The target is cgi121, a subunit of the EKC/KEOPS complex from Schizosaccharomyces pombe.

Target sequence: MILPLFPETQVHVFVYENVSNCAAIHEQLISQNPIYDYAFLDAATILYKKQVYSAIIRALEDRRDEQMKTKTIHSEVILSLSPKTEISSAFRQFSMTKKSKNIVVVKIDSKLTEEEEFERLDKLVEGNRVEFSDEELQKLIDFKVLKKNYKLDPSTLENPLASILSSIALRGYS

Starting nanobody, numbered sequentially along the chain: QVQLVESGGGLVQAGGSLRLSCAASGRTFSDYTMAWFRRAPGKEREFVAAITWSGDSTFYTDSVKGRFTISRDHAKNTVSLQMNSLRPEDTAVYYCAAESYDWGAPSEYDYWGQGTRVTVSA

Predicted starting complex, target first:
């Protein structure tokens, strides 16, 4: 998939449910294994496709403007989901952990088709791929986590999209 | 200036134990993932063990699971590696490393010590 604002950048997003090997994947990430060069997000923190796309766009804008705070574009996506600028908080709140059950996986700067990238990723992740859609994401979200991460009050939990997107877009300006 | 200084290396017979320590200076690493890597003669650096900045999780390469234990002491700003049941193949220079992220993306450790040599004789 190509984002209109970044026509030279191919992006793929995958969603897996019932992942049995998050601990093993996490171990490979801390071992610096380059085969695992993706952003692995905990799906319990993701409610909307636009939430993920907004974080990707913010990370790409920060890369374009030489304003990245993290070492890779994939780690920058994880930071960009957060309303805060503190890197350790963002990773604690949004990244896959060894206890995660459902994940969203982002590949930026892919030189492969979606199907080719999926074939690589499917060798790494032991779980069931589902569609990247608001319908599937809503089945996997934890609303208690979402509320905590974006400081949503009860009046906004029915339609939190605008509040979440503002938090992503305005991070570092508030 | 941030510095990581390893200590506790030396010569030990197979089956023996050593405890490596990594002291940090110039800042508190309470927000860092700390790790040990090693490089055997003629080989690439390999991951040994890590502990998250939260302290909630530890990770080990398969060849050391059950024999090595990583721990941290926030009050002393140190990370330790207890190495038990040592084998000749554990012979390497051991490096302490620190990184400011939790995991969920590919990472590169930002800070490295100079290493401490461990030699395990048959």
């Amino acid at each position: 998939m190509i984002l209109p604002l970044f026509p030279e950048t191919q992006v793929h997003v995958f969603v897996y449910e019932n992942v049995s090997n998050c601990a093993a994947i996490h171990e490979q990430l801390i071992s610096q294994n380059p085969i695992y060069d993706y952003a692995f997000l905990d799906a319990a923190t993701i409610l909307y496709k636009k939430q993920v796309y907004s974080a990707i766009i913010r990370a790409l804008e920060d890369r374009r403007d030489e304003q990245m705070k993290t070492k890779t574009i994939h780690s920058e996506v994880i930071l960009s989901l957060s309303p805060k600028t503190e890197i350790s908080s963002a990773f604690r709140q949004f990244s896959m952990t060894k206890k995660s059950k459902n994940i969203v996986v982002v590949k930026i700067d892919s030189k492969l088709t979606e199907e080719e990238e999926f074939e690589r990723l499917d060798k790494l992740v032991e779980g069931n791929r589902v569609e990247f859609s608001d319908e599937e994401l809503q089945k996997l979200i934890d609303f208690k986590v979402l509320k905590k991460n974006y400081k949503l009050d009860p009046s906004t939990l029915e339609n939190p999209l605008a509040s979440i997107l503002s938090s992503i877009a305005l991070r570092g300006y508030s | 200036q941030v510095q990581l200084v390893e200590s506790g290396g030396g010569l030990v017979q197979a089956g023996g134990s050593l405890r490596l320590s990594c002291a940090a200076s110039g800042r508190t690493f309470s927000d860092y993932t700390m790790a040990w890597f090693r490089r055997a003669p003629g080989k690439e650096r390999e991951f040994v063990a890590a502990i998250t900045w939260s302290g909630d999780s530890t990770f080990y390469t398969d060849s050391v699971k059950g024999r090595f234990t990583i721990s941290r002491d926030h009050a002393k700003n140190t990370v330790s590696l207890q190495m038990n049941s040592l084998r000749p193949e554990d012979t390497a220079v051991y490096y302490c490393a620190a990184e400011s992220y939790d995991w969920g993306a590919p990472s590169e450790y930002d800070y490295w010590g100079q290493g401490t040599r461990v030699t395990v004789s048959a």

All structures and effects on binding described here are computed predictions, not laboratory measurements.

The first variant changes W to F at position 103 and A to T at position 105, both in the binder's CDR3. It ranks just as poorly as the starting design. Neither is placed reliably on the target, so there are no contacts to compare, and the start remains the parent sequence.

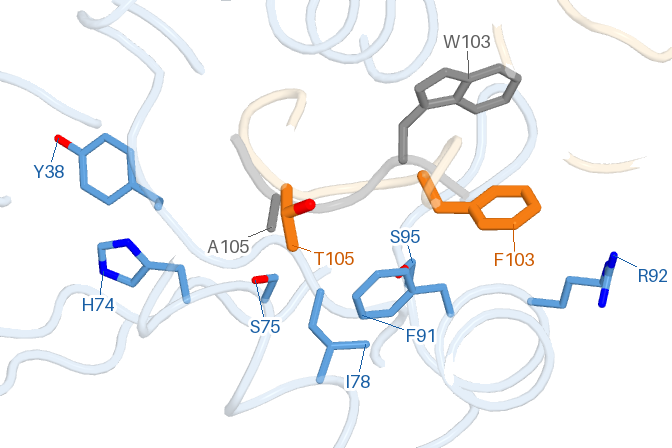
W to F at position 103 and A to T at position 105, with old side chains gray, new ones orange and target residues, including H74, S75 and F91, blue. Dashes in these pictures mark polar contacts in a single prediction; the text counts only contacts that most of the models share.

Next, the same two swaps come with G to S at position 104, between them. The calculation shows no preference over the parent sequence. The binder still has no dependable placement, and the swaps are dropped.

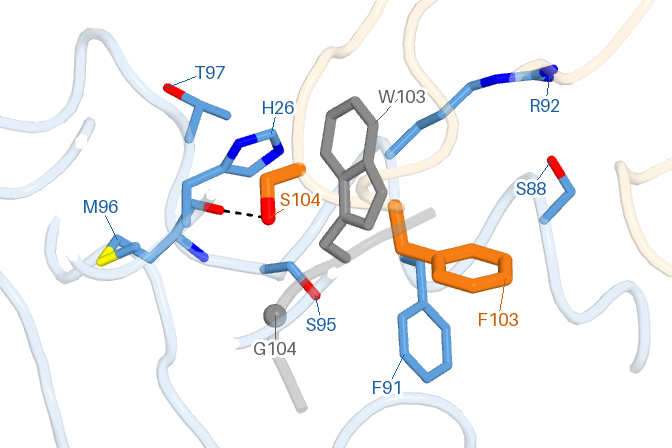
W to F at position 103 and G to S at position 104, with target H26, F91 and S95.

Another variant combines D to E at position 31 in CDR1, W to Y at position 53 in CDR2 and A to T at position 105. Its rank is equally poor, and its position on the target is too uncertain to interpret. The parent sequence stays.

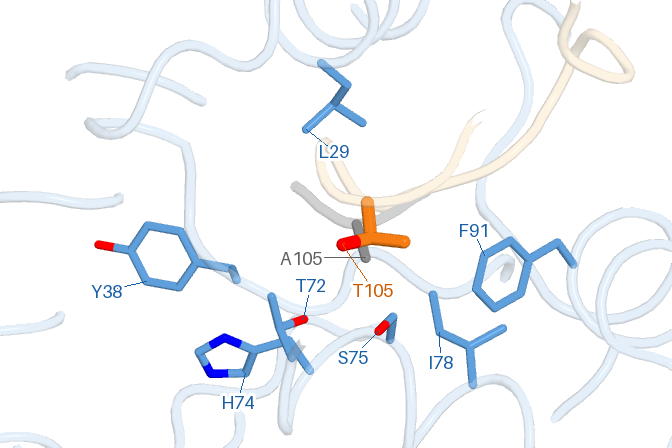
A to T at position 105, with target Y38, H74, S75 and I78.

Pairing D to N at position 102 with W to F at position 103, both in CDR3, ranks better and gives a new parent sequence. The binder now has a defined placement: its F103 ring lies against target H26, while N102 grazes target H26, F91 and R92. Removing a charge and shrinking a ring may help the loop settle, but neither swap is tested alone, and F103 does not rescue the earlier variants.

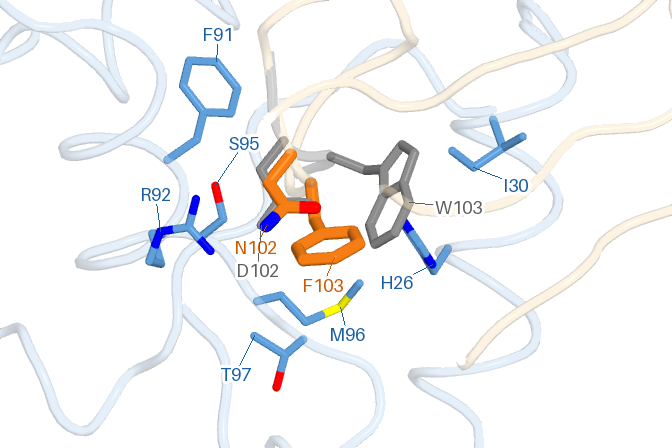
D to N at position 102 and W to F at position 103, with target H26, F91 and R92.

From there, CDR3 takes N to D at position 102, A to T at position 105 and E to D at position 108. The calculation strongly disfavors this variant, and the defined placement is lost. In the parent sequence, A105 rests on target H74 and S75, and E108 hydrogen-bonds to the backbone of target K71 and T72 and to the T72 and S75 side chains. The shorter aspartate might not reach these partners, though the other swaps could also be responsible.

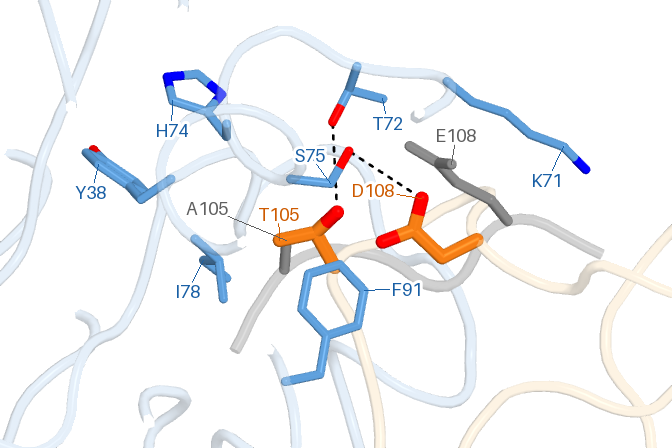
A to T at position 105 and E to D at position 108, with target K71, T72, H74 and S75.

With D to G at position 56 in CDR2, N to D at position 102 and A to T at position 105, the design ranks far worse. Again it cannot be placed reliably. Binder D56 only brushes target K98 in the parent sequence, so that contact hardly explains the drop. The swaps at 102 and 105 are common to both setbacks, but are not tested on their own.

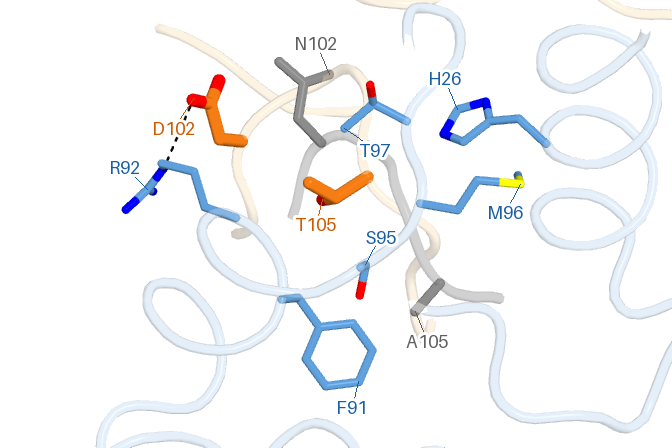
N to D at position 102 and A to T at position 105, with the old binder superimposed on the new pose, beside target H26, F91 and R92.

The next variant joins N to D at position 102 and A to T at position 105 with P to L at position 106. The predicted effect is positive, and all three enter the parent sequence. Binder L106 keeps proline's contacts with target L29 and D37 and adds Q32 and Y36. T105 extends beyond target H74 and S75 to A39 and I78, while D102 only skims H26. The larger side chains at 105 and 106 plausibly cover more of this surface, and D102 with T105 is evidently acceptable in this setting.

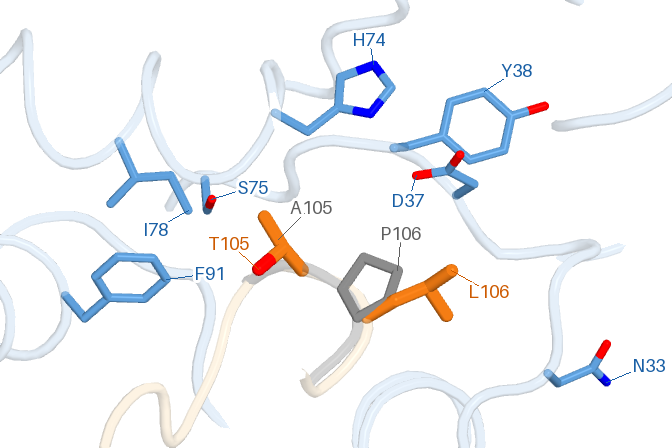
A to T at position 105 and P to L at position 106, with target D37, H74, S75 and I78.

Changing R to F at position 27 in CDR1 and S to D at position 57 in CDR2 is predicted to strengthen binding, and both swaps are kept. Binder S57 hydrogen-bonds to target K98, whereas D57 forms a salt bridge with it. That charge pairing is the visible candidate for the gain. Binder position 27 has no consistent target contact with either residue, though an indirect contribution remains possible.

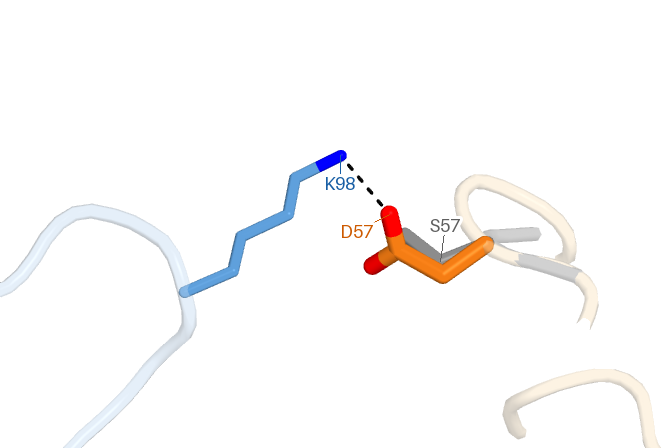
S to D at position 57, with target K98.

Then come F to R at position 27, L to P at position 106 and S to T at position 107. This variant is far inferior by the score, and has no trustworthy placement. In the parent sequence, L106 lies against target L29, Q32, Y36 and D37, while S107 touches I30 and uses its backbone to hydrogen-bond with L29 and Q32. Without new contacts to compare, the loss cannot be assigned to one swap.

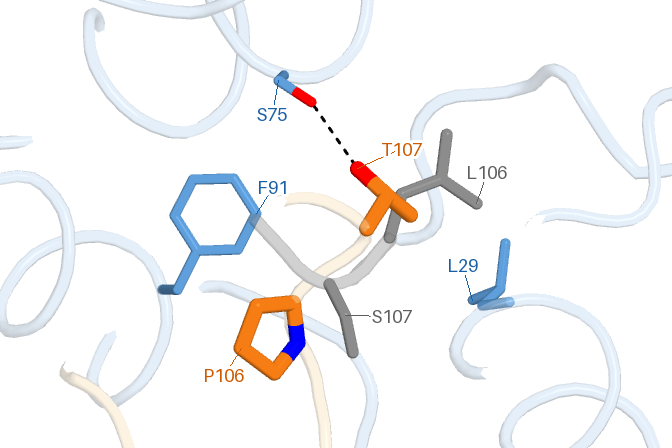
L to P at position 106 and S to T at position 107, with the old binder superimposed on the new pose, beside target L29, S75 and F91.

A variant with W to Q at position 53, S to Q at position 100 in CDR3 and F to L at position 103 ranks about the same and is not kept. Binder Q53 loses tryptophan's contact with target R92, and Q100 grazes S88 as serine does. L103 keeps a backbone hydrogen bond to target S95 but leaves H26. Contacts elsewhere are both gained and lost, so either the changes offset one another or these two aromatic rings contribute little here.

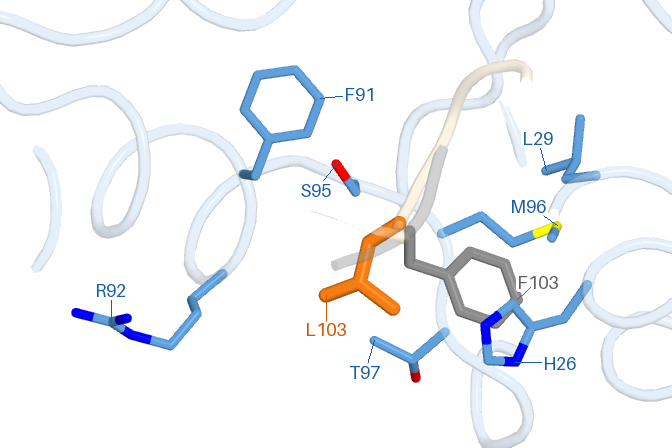
F to L at position 103, with target H26, F91 and S95.

A broader variant carries S to E at position 54 in CDR2 and, in CDR3, E to A at position 99, S to P at position 100, L to P at position 106 and S to T at position 107. It is strongly favored by the calculation and becomes the parent sequence. Binder E54 gains a salt bridge to target R92, P100 meets the hydrophobic I87, and position 99 still has no regular partner. P106 touches target L29, Y36 and D37, and T107 preserves the backbone hydrogen bonds to L29 and Q32. The new salt bridge and nonpolar contact are plausible contributors, though neither is isolated. P106 and T107 also appear in an earlier heavy loss, so the surrounding sequence seems to matter.

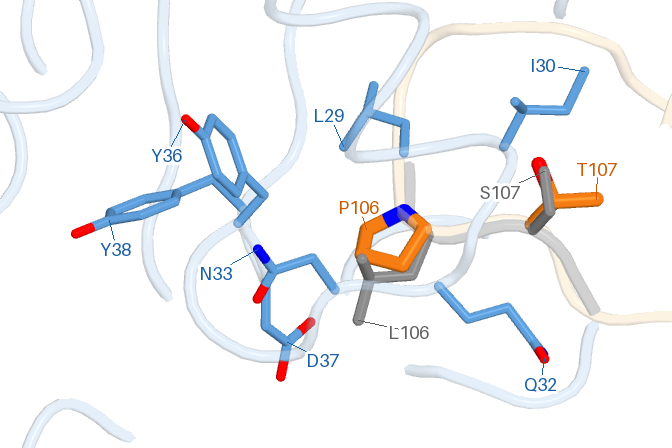
L to P at position 106 and S to T at position 107, with target L29, I30, Q32, Y36 and D37.

On this background, D to E at position 31, W to Y at position 53 and F to W at position 103 together rank better and are carried forward. Binder W103 retains contact with target H26, M96, T97 and K98, and exchanges L29 for C22. The larger ring may fit this patch better. However, E31 loses aspartate's hydrogen bond to target S88 and salt bridge to R92, and Y53 only brushes R92 where tryptophan lies against S88, F91 and R92. The contacts alone therefore do not explain the gain well.

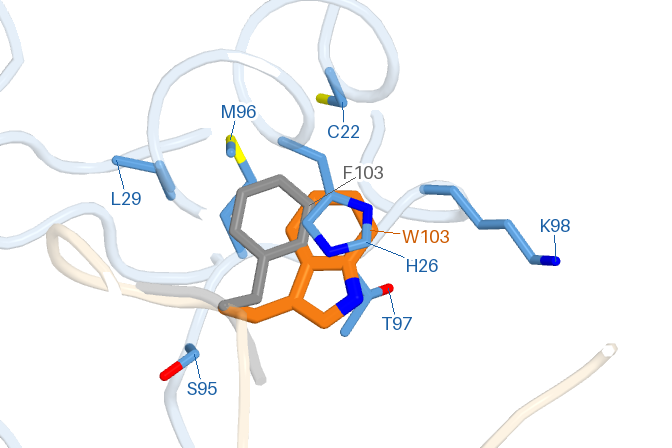
F to W at position 103, with target C22, H26, M96, T97 and K98.

A single swap, T to V at position 107, probably ranks worse, and threonine stays. Valine has a similar shape and keeps the backbone hydrogen bonds, but lacks the hydroxyl that bonds to the backbone of target L29. Losing that bond is a reasonable explanation. Elsewhere, binder contacts with target I30 thin out, and binder E31 and D62 approach the like charges of target E86 and E27, although D56 gains a salt bridge to target K98.

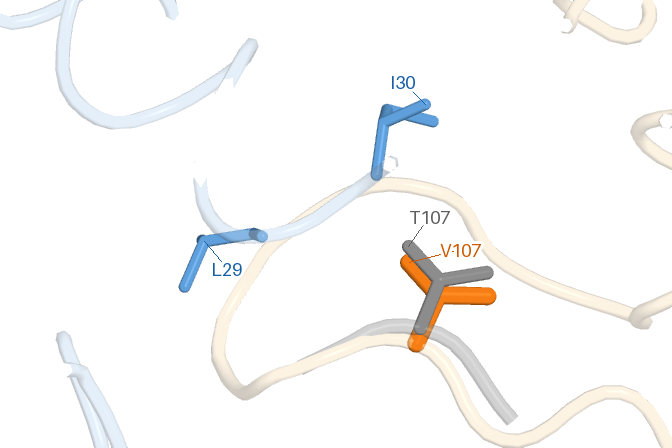
T to V at position 107, with target L29 and I30.

For P to S at position 100, Y to W at position 101 and W to M at position 103, the predicted effect is roughly neutral, leaving the parent sequence in place. Binder S100 gains a backbone hydrogen bond to target R92, and W101 holds F91 while trading I87 for S88. M103 touches target S95 instead of tryptophan's broad patch. The new bond may compensate, or the lost packing may matter less than its extent suggests.

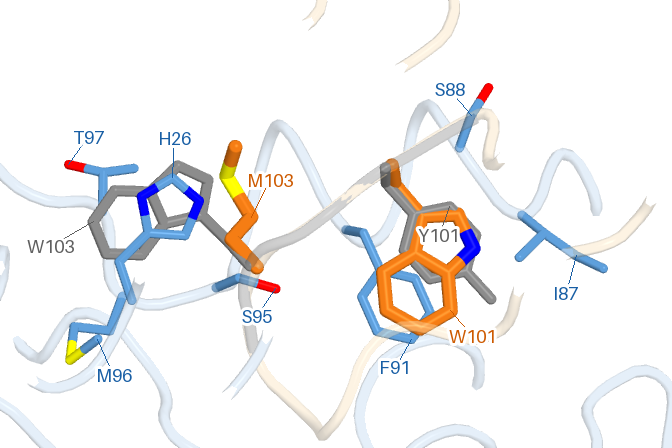
Y to W at position 101 and W to M at position 103, with target H26, I87, S88, F91 and S95.

Combining Y to W at position 101, W to M at position 103 and T to V at position 107 comes out about level by the score, and is not adopted. Binder W101 again meets target S88 and F91, while M103 now reaches H26, M96 and T97. V107 again lacks the side-chain bond to target L29, suggesting that its loss is modest or can be offset, perhaps by a new backbone hydrogen bond from binder P100 to target R92.

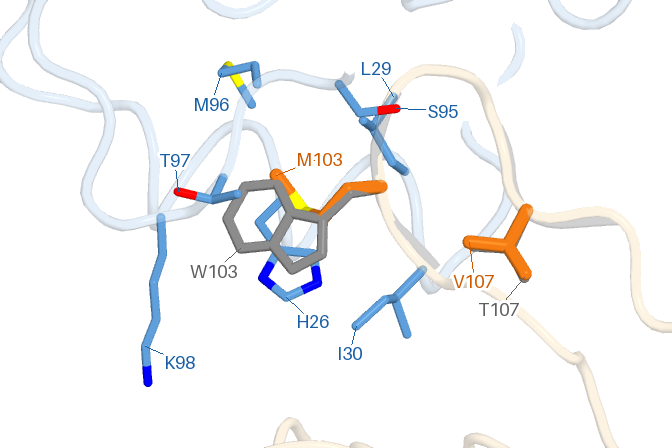
W to M at position 103 and T to V at position 107, with target H26, L29, I30, M96 and T97.

Restoring starting residues through E to D at position 31, Y to W at position 53 and P to S at position 100 is predicted to weaken binding slightly. Binder D31 and W53 do not recover their earlier target contacts, and S100 grazes target S88 where proline grazes both S88 and R92. These faint differences point to no clear cause.

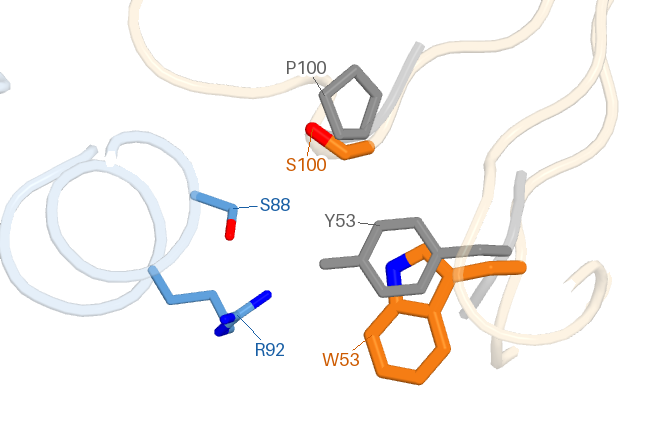
Y to W at position 53 and P to S at position 100, with target S88 and R92.

The best design overall is the twelfth variant, which brings in E31, Y53 and W103. It ranks far better than the start and has a confidently predicted interface. It differs from the start by F27, E31, Y53, E54, D57, A99, P100, T105 and T107, with positions 102, 103 and 106 back at their original residues.

Final sequence: QVQLVESGGGLVQAGGSLRLSCAASGFTFSEYTMAWFRRAPGKEREFVAAITYEGDDTFYTDSVKGRFTISRDHAKNTVSLQMNSLRPEDTAVYYCAAAPYDWGTPTEYDYWGQGTRVTVSA

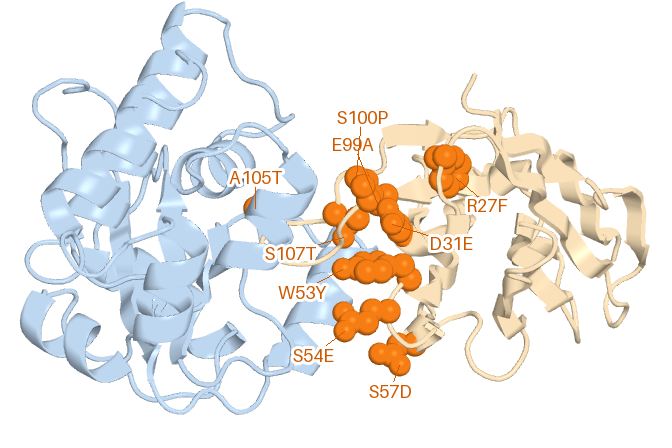
The whole final complex, with the target pale blue, the binder pale orange and side chains that differ from the start as orange spheres.

The predictions favor a binder whose interface is carried by CDR3 positions 101 to 110. An aromatic residue at 101 suits target F91, and D102 hydrogen-bonds to H26. Position 103 takes a bulky hydrophobic side chain near target H26 and M96 to K98. The best design has tryptophan there, though leucine and methionine are tolerated in combinations. Binder G104 pairs backbone to backbone with target F40, a compact T105 fits against A39, H74 and S75, and a nonpolar proline or leucine at 106 covers L29, Y36 and D37. Threonine is probably preferable to valine at 107 because it can bond to target L29. Binder E108 supplies hydrogen bonds around target K71, T72 and S75, Y109 bonds to the I30 backbone, and D110 pairs with K71.

Outside CDR3, the modelled interface pairs an acidic residue at 57 with target K98, while binder T33, A50 and F59 gather around target I30 and framework F47 meets S31. Binder E54 arrives with a large gain, but its salt bridge is not among the final contacts. The calculations argue for caution in shortening E108, removing the hydroxyl at 107 or bringing acidic groups near target E27 and E86, although each comes with other changes in sequence or contacts. Above all, they discourage assuming that a CDR3 swap will transfer between backgrounds, since the same swaps appear in both favored and strongly disfavored variants.